Q: The target is the ribosomal processing cysteine protease Prp from Eubacteriales, possibly one domain of it, and the binder is a nanobody.

Target: MIIVEIYRNKMNDIEKFVIRGHSGYARAGSDIVCAAVSSVSQAAVLGLTEVLGLKIGLKIEEDSGFKGSGPYLECILPSDLDSNFREKANILLQTMFLTIKSIEEQYSEYVQILEQEV

Starting binder: QVQLVESGGGLVQAGGSLRLSCAASGFTYPIDFAYWYRQAPGKEREWVAAIIYRNNAQRYADSVKGRFTISRDNAKNTVYLQMNSLKPEDTAVYYCNVVTEVTRVDFDDYWGQGTQVTVSA

Here is the predicted structure of the unmutated complex.
Amino acid sequence: MIIVEIYRNKMNDIEKFVIRGHSGYARAGSDIVCAAVSSVSQAAVLGLTEVLGLKIGLKIEEDSGFKGSGPYLECILPSDLDSNFREKANILLQTMFLTIKSIEEQYSEYVQILEQEV
Amino acid sequence: QVQLVESGGGLVQAGGSLRLSCAASGFTYPIDFAYWYRQAPGKEREWVAAIIYRNNAQRYADSVKGRFTISRDNAKNTVYLQMNSLKPEDTAVYYCNVVTEVTRVDFDDYWGQGTQVTVSA
Repeated sequence: MIIVEIYRNKMNDIEKFVIRGHSGYARAGSDIVCAAVSSVSQAAVLGLTEVLGLKIGLKIEEDSGFKGSGPYLECILPSDLDSNFREKANILLQTMFLTIKSIEEQYSEYVQILEQEV
Repeated sequence: QVQLVESGGGLVQAGGSLRLSCAASGFTYPIDFAYWYRQAPGKEREWVAAIIYRNNAQRYADSVKGRFTISRDNAKNTVYLQMNSLKPEDTAVYYCNVVTEVTRVDFDDYWGQGTQVTVSA
């Protein structure tokens, strides 16, 4: 199961996301669900860092410990981001979310989205 | 020192029920999410259930929907997994996992030691 944790503010903007785990759909290298979620999330990160030039909080691990739960990606926006950059960042993040949501709808056994307001 | 202690595992016949508990202590921040995972011998650990603390929403793996219920008791700081209509394929070590806002950047991600569930035919 890939777990996607989405943190939204009161204006419904995405402030942070975490993606962790393996889908369990297929082996590494043949897992189209893992590849789809990974590609979409990495595109969002590149959009934030390389296109917008933002200094984001980013943590990437290939193995998140025991406890062997699989890869881990965490992304958090700067707390004092101005409204123009926040709007542009959220175009990228909402596009990422909607794409992962579409994957979840087709592969609900392998992807679950959890959303929380911060 | 944050601690998670799973309990309530054991041996049960197919069609039986068990209730797992995960007692959480030592947390200085609110819990955001709680999860149950399981690992059968020779298999990868798989997700079973999730609860979102803020709104009490629950999510389940398809293999356990309608049979398992995740819940919590904030007064006891405990997460539960009620397992009904148990099957031999439910045999695994069950782990609880708790996420707070301190793990990674601002949140902690904690795991318990696990509790064995064995379902005989």

Where do they meet?

A: Mostly on target strands carrying I3, E5, Y7, R20 and Q112 through E117, with loop residues including M1, F66 and K67. Numbering runs sequentially along each chain, without an antibody scheme. All structures and binding outcomes here are computed rather than measured.

Q: Each design alters the best binder so far, called the parent. Binder Y35 rests against target I3, R20 and L114 and hydrogen-bonds to E5, while T103 and F107 in CDR3 lack steady contacts. How does Y35V+T103K+F107I rate for binding?

A: Harmful, most likely, and no reliable pose emerges. Valine lacks tyrosine's reach and hydroxyl, which could explain the loss, but the substitutions are not separated.

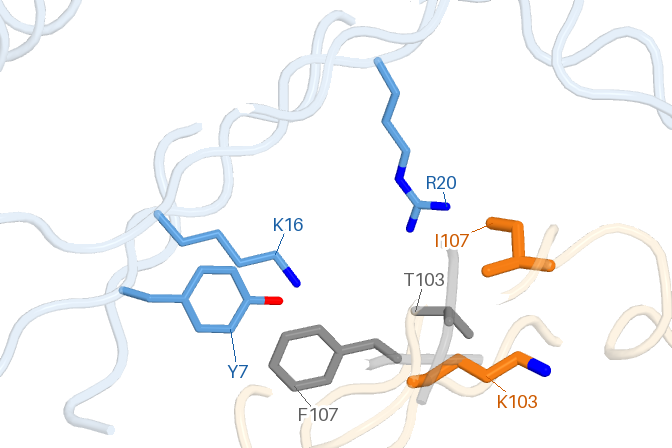
F107I and T103K overlaid on the parent's pose, with old side chains gray, new ones orange, and target Y7, K16 and R20 blue. Here and below, any dashes link polar atoms that lie close in one sampled model; the text counts only contacts that most of the models share.

Q: F33 in CDR1 nestles against target E5, Y7, L114 and Q116. Is F33Y favourable or unfavourable?

A: Strongly unfavourable in the prediction, which cannot place the binder with confidence. Only a hydroxyl is added, so the ring probably sits where there is no room or partner for a polar tip.

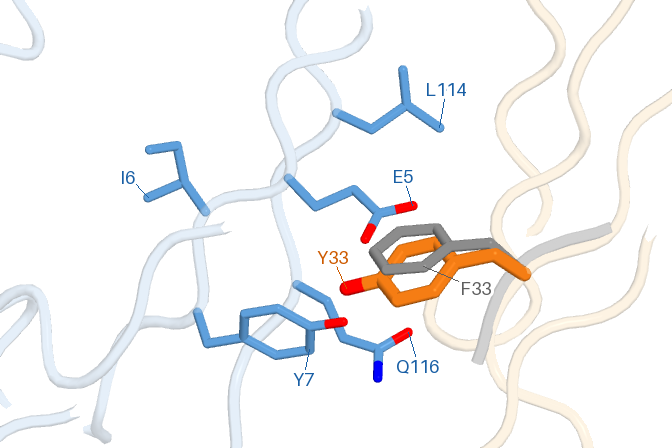
F33Y overlaid on the parent's pose, near target E5, Y7, L114 and Q116.

Q: Binder I52 in CDR2 touches target L114, binder D109 forms a salt bridge with target R20, and binder F107 has no steady partner. True or false: I52E+F107W+D109E binds less tightly than the parent.

A: True, far less tightly by prediction, with no dependable pose. Placing a charge against leucine and lengthening the salt-bridging side chain are both plausible costs, though neither is isolated.

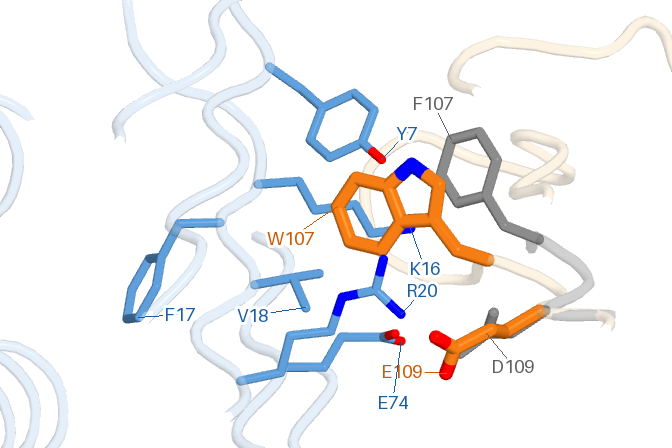
F107W and D109E overlaid on the parent's pose, near target K16, R20 and E74.

Q: R54 in CDR2 lies against target Q116 and E117, forming a salt bridge with the latter, but is also near the target's positive K10. How would you rate R54S?

A: Highly beneficial, most likely, and this design becomes the parent. S54 stays against both residues, hydrogen-bonding to Q116 through backbone and side chain, and to the backbone of E117. Binder I52 gains target Q116, while binder D62 loses its packing with target E109. A small hydroxyl residue seems to fit this strand closely, and removing the repulsion from K10 may help.

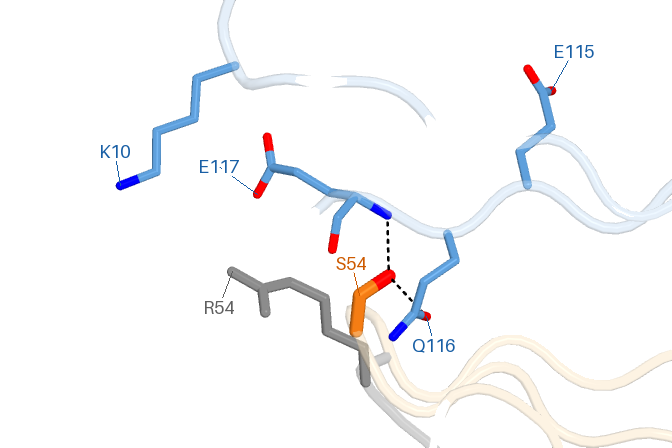
R54S with target K10, E115, Q116 and E117.

Q: A50 in CDR2 contacts target L114. Is A50M favourable or unfavourable?

A: It is predicted to be very unfavourable. No convincing pose remains, perhaps because methionine overfills a space suited to a methyl group.

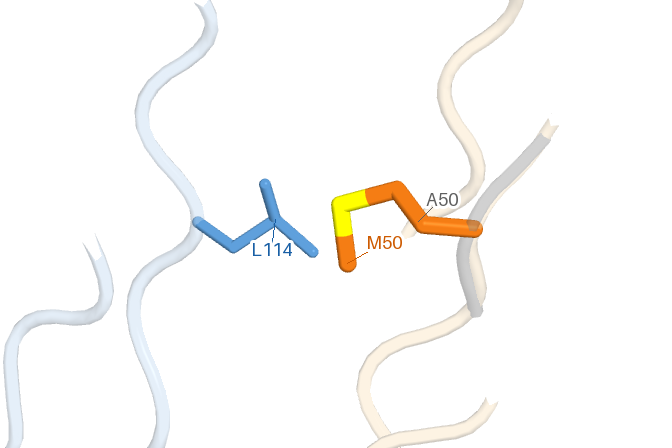
A50M overlaid on the parent's pose, beside target L114.

Q: Binder S54 hydrogen-bonds to target Q116 and E117. True or false: S54T weakens binding.

A: True, according to the prediction. T54 still touches Q116, but the hydrogen bonds disappear. Its extra methyl probably prevents the close approach they need.

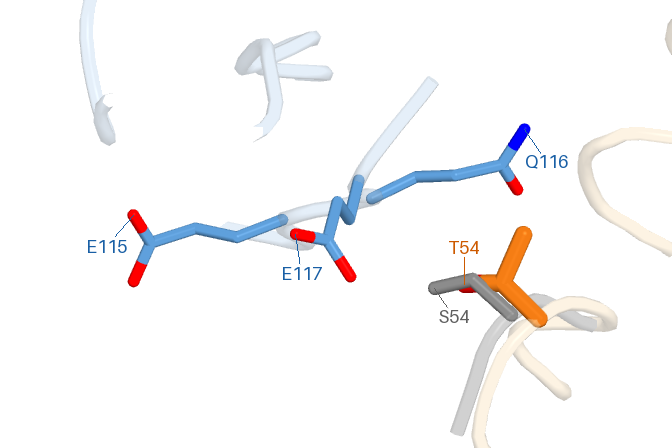
S54T with target E115, Q116 and E117.

Q: How does S54D rate, replacing that same hydrogen-bonding serine?

A: Very harmful, most likely. The pose shifts, with binder F107 meeting target K16 and binder D109 pairing with target R20. D54 keeps contact with target Q116 and a bond to the E117 backbone, but its carboxylate sits near that of E117, and repulsion probably outweighs the gains.

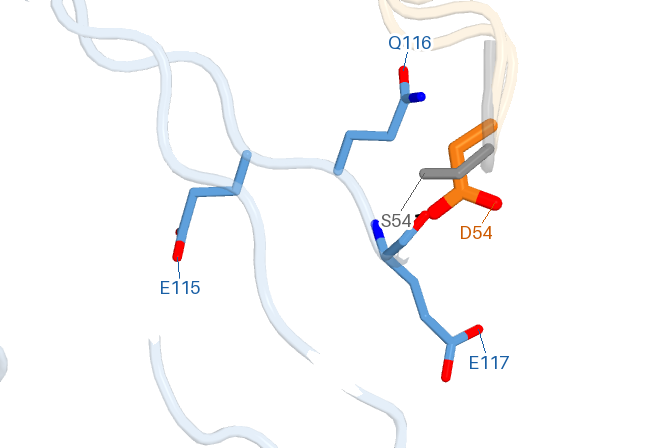
S54D with target E115, Q116 and E117.

Q: In the parent, binder F107 only grazes target R20. Is F107T favourable or unfavourable?

A: Favourable, by prediction, and it is carried forward. T107 merely brushes target K59, but the pose shifts and salt bridges form from binder E101 to target K16 and from binder D109 to target R20. Binder Y35 and I52 lose their packing with target R20 and Q116, respectively. The benefit looks indirect: removing a bulky ring may let CDR3 settle better.

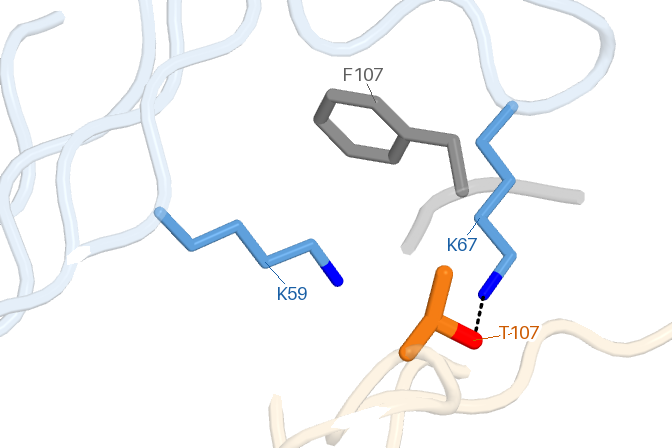
F107T with target K59 and K67, the parent overlaid on the new pose.

Q: V105 in CDR3 has no lasting contact with the target. True or false: the V105L design binds less tightly than the parent.

A: False; predicted binding is roughly equal, so the parent stays. L105 skims target E74 and I76, and binder T107 gains a backbone hydrogen bond to target K59, apparently too little to matter.

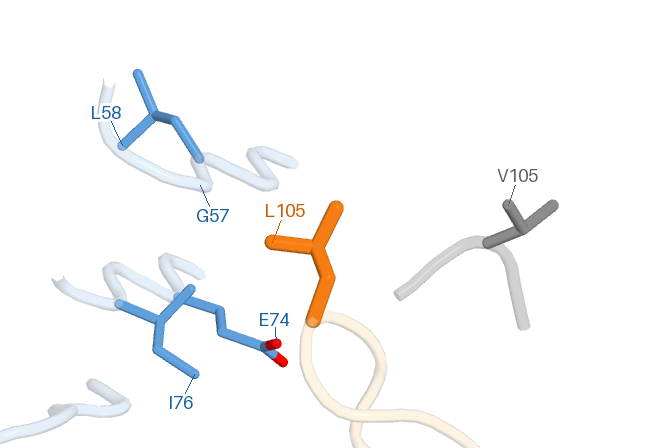
V105L with target G57, L58, E74 and I76, the parent overlaid on the new pose.

Q: Binder E101 has that salt bridge to target K16. Rate E101Q.

A: Neutral, most likely, and it is not kept. Q101 hydrogen-bonds to K16, and binder Y95 and W111 gain contact with target F66. These may make up for the lost charge pair.

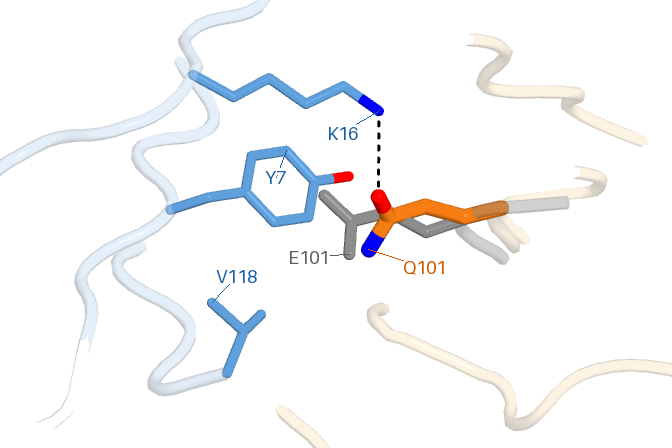
E101Q with target Y7, K16 and V118.

Q: D108 in CDR3 has no regular partner on the target. Is D108E favourable or unfavourable?

A: Neither; it looks neutral in the prediction, and the parent is unchanged. The longer side chain only just reaches target K59, and probably remains mostly in solvent.

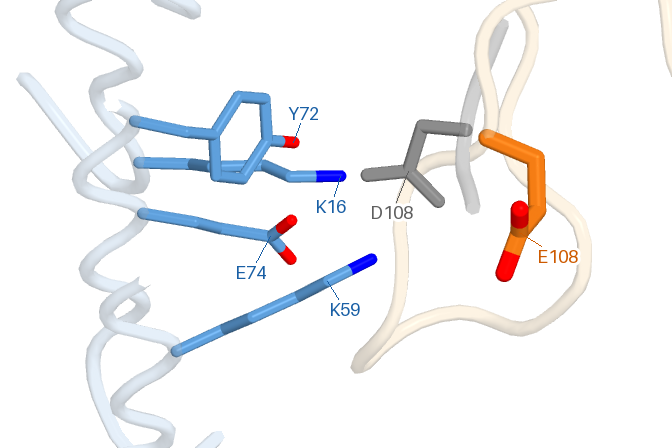
D108E with target K16, K59, Y72 and E74.

Q: Binder R59 lightly touches target Q112 and I113, binder V99 grazes target E5, Y7 and R20, and binder E101 pairs with target K16. True or false: R59S+V99W+E101R loosens binding.

A: True, and the predicted loss is large, leaving no trustworthy pose. Tryptophan may crowd the strands and arginine may repel K16, but the blame cannot be divided.

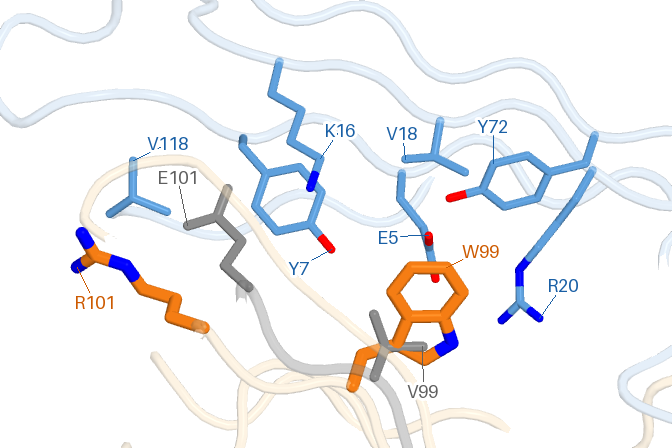
V99W and E101R with target E5, Y7, K16 and R20.

Q: D32 in CDR1 lies against target Y7 and Q116 and hydrogen-bonds to the latter. Binder N56 and V105 make no steady contacts. How does D32N+N56G+V105L rate?

A: Beneficial, most likely, giving a new parent. N32 keeps the same contacts, and G56 still has none. L105 now packs among target Y7, E15, K16, I76 and V118, with a backbone hydrogen bond to K16. Binder Y35 regains target R20, binder T107 reaches target Y7, and binder R45 bonds to the backbone of target F66, although binder E101 loses its salt bridge. Burying leucine looks useful, yet V105L alone is predicted to be neutral, so its companions may help it settle or contribute in their own right.

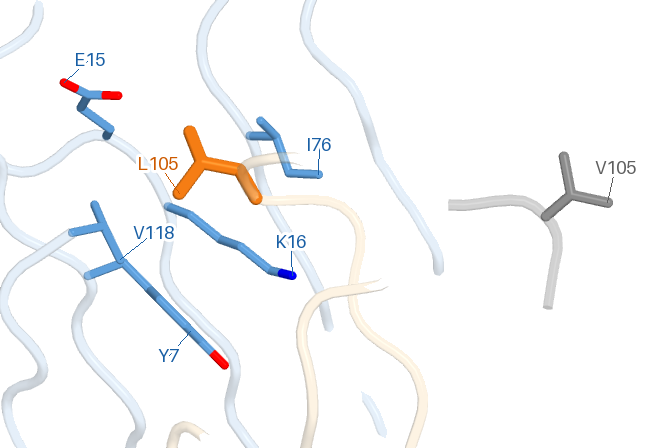
V105L with target Y7, E15, K16, I76 and V118, the parent overlaid on the new pose.

Q: Binder F33 sits against target E5, Y7, L114 and Q116, binder S54 bonds to target Q116 and E117, and binder R104 forms a salt bridge with target E15. Is F33Y+S54K+R104N favourable or unfavourable?

A: Severely unfavourable, as modelled, and the binder's placement becomes uncertain. F33Y could be enough, given its effect alone in an earlier parent. The other substitutions may also cost the serine's hydrogen bonds and the salt bridge.

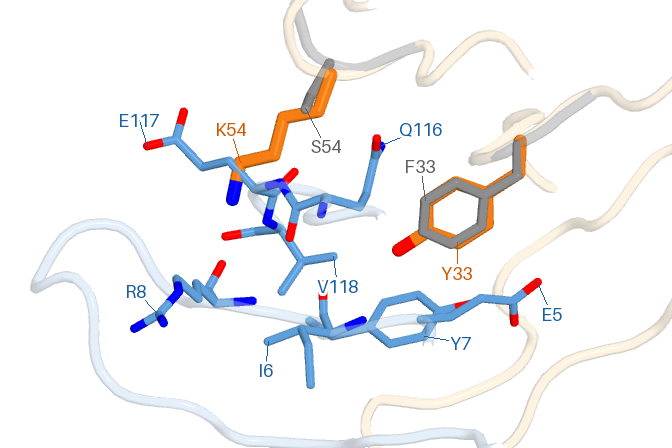
F33Y and S54K overlaid on the parent's pose, near target E5, Y7, Q116 and E117.

Q: Binder S54 has the same bonds to target Q116 and E117 as before. True or false: S54T binds less tightly than the present parent.

A: True, weaker binding is expected. Again threonine keeps only its packing against Q116, suggesting a local problem of shape that the other changes do not relieve.

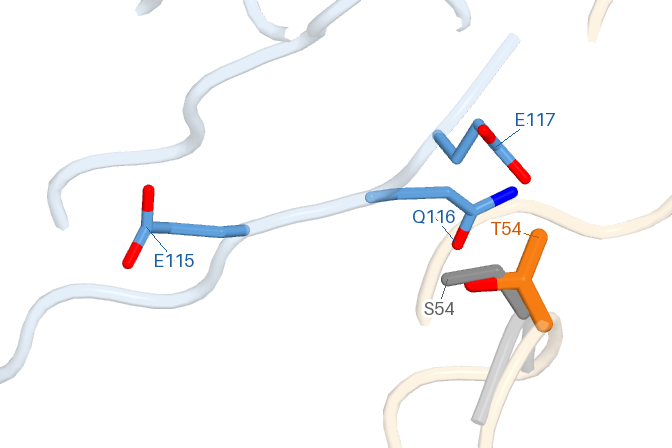
S54T beside target E115, Q116 and E117.

Q: D106 in CDR3 makes no consistent target contact. How would you rate D106I?

A: Neutral, most likely, so it is not adopted. I106 just brushes target I76, probably burying too little surface to help.

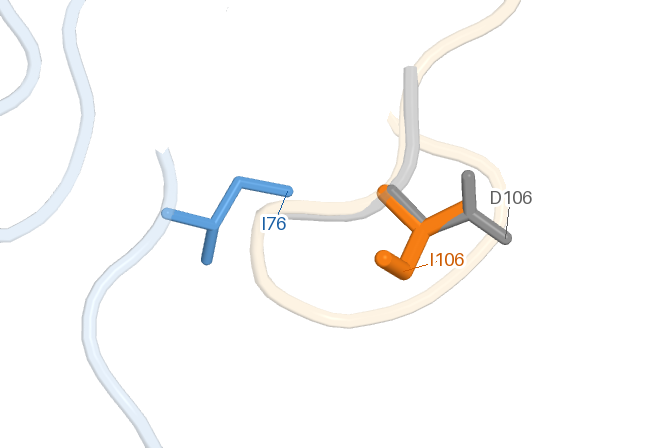
D106I with target I76.

Q: Which design is best overall?

A: The one carrying D32N+R54S+N56G+V105L+F107T. It has a confidently modelled interface and is predicted to bind far better than the starting nanobody.

Its sequence: QVQLVESGGGLVQAGGSLRLSCAASGFTYPINFAYWYRQAPGKEREWVAAIIYSNGAQRYADSVKGRFTISRDNAKNTVYLQMNSLKPEDTAVYYCNVVTEVTRLDTDDYWGQGTQVTVSA

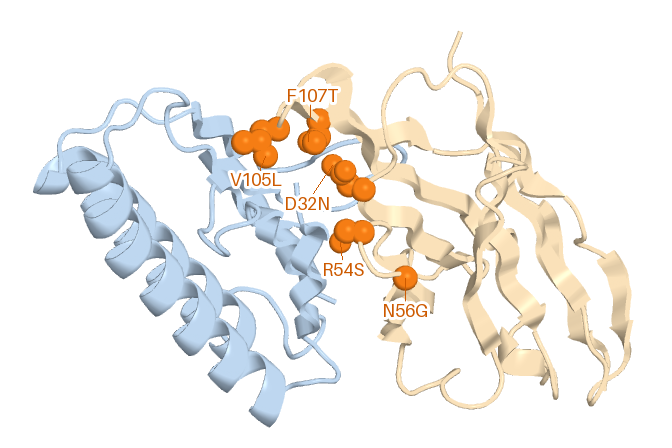
The whole final complex, with the target pale blue, the binder pale orange and the substituted side chains as orange spheres.

Q: What does this target want from a binder?

A: The predictions favour aromatic and nonpolar side chains over its strands: binder F33 against target Y7 and L114, binder Y35 on target I3 with a hydrogen bond to E5, binder W47 on target M1 and I3, and binder I52 on target L114. Framework residues R45, Y95 and W111 cover the target loop at F66 and K67.

Around that core, they favour serine at binder position 54 to bond with target Q116 and E117, and opposite charges pairing binder D109 with target R20 and binder R104 with target E15. In CDR3, threonine is preferred to phenylalanine at 107, and leucine at 105 packs well when accompanied by N32 and G56. Binder positions 101, 106 and 108 tolerate the single substitutions tried, without gain.

They disfavour a hydroxyl on binder F33, methionine's bulk at 50, and threonine, aspartate or arginine at 54. Shrinking binder Y35, charging I52 or enlarging V99 also looks risky, although that evidence comes only from combined substitutions.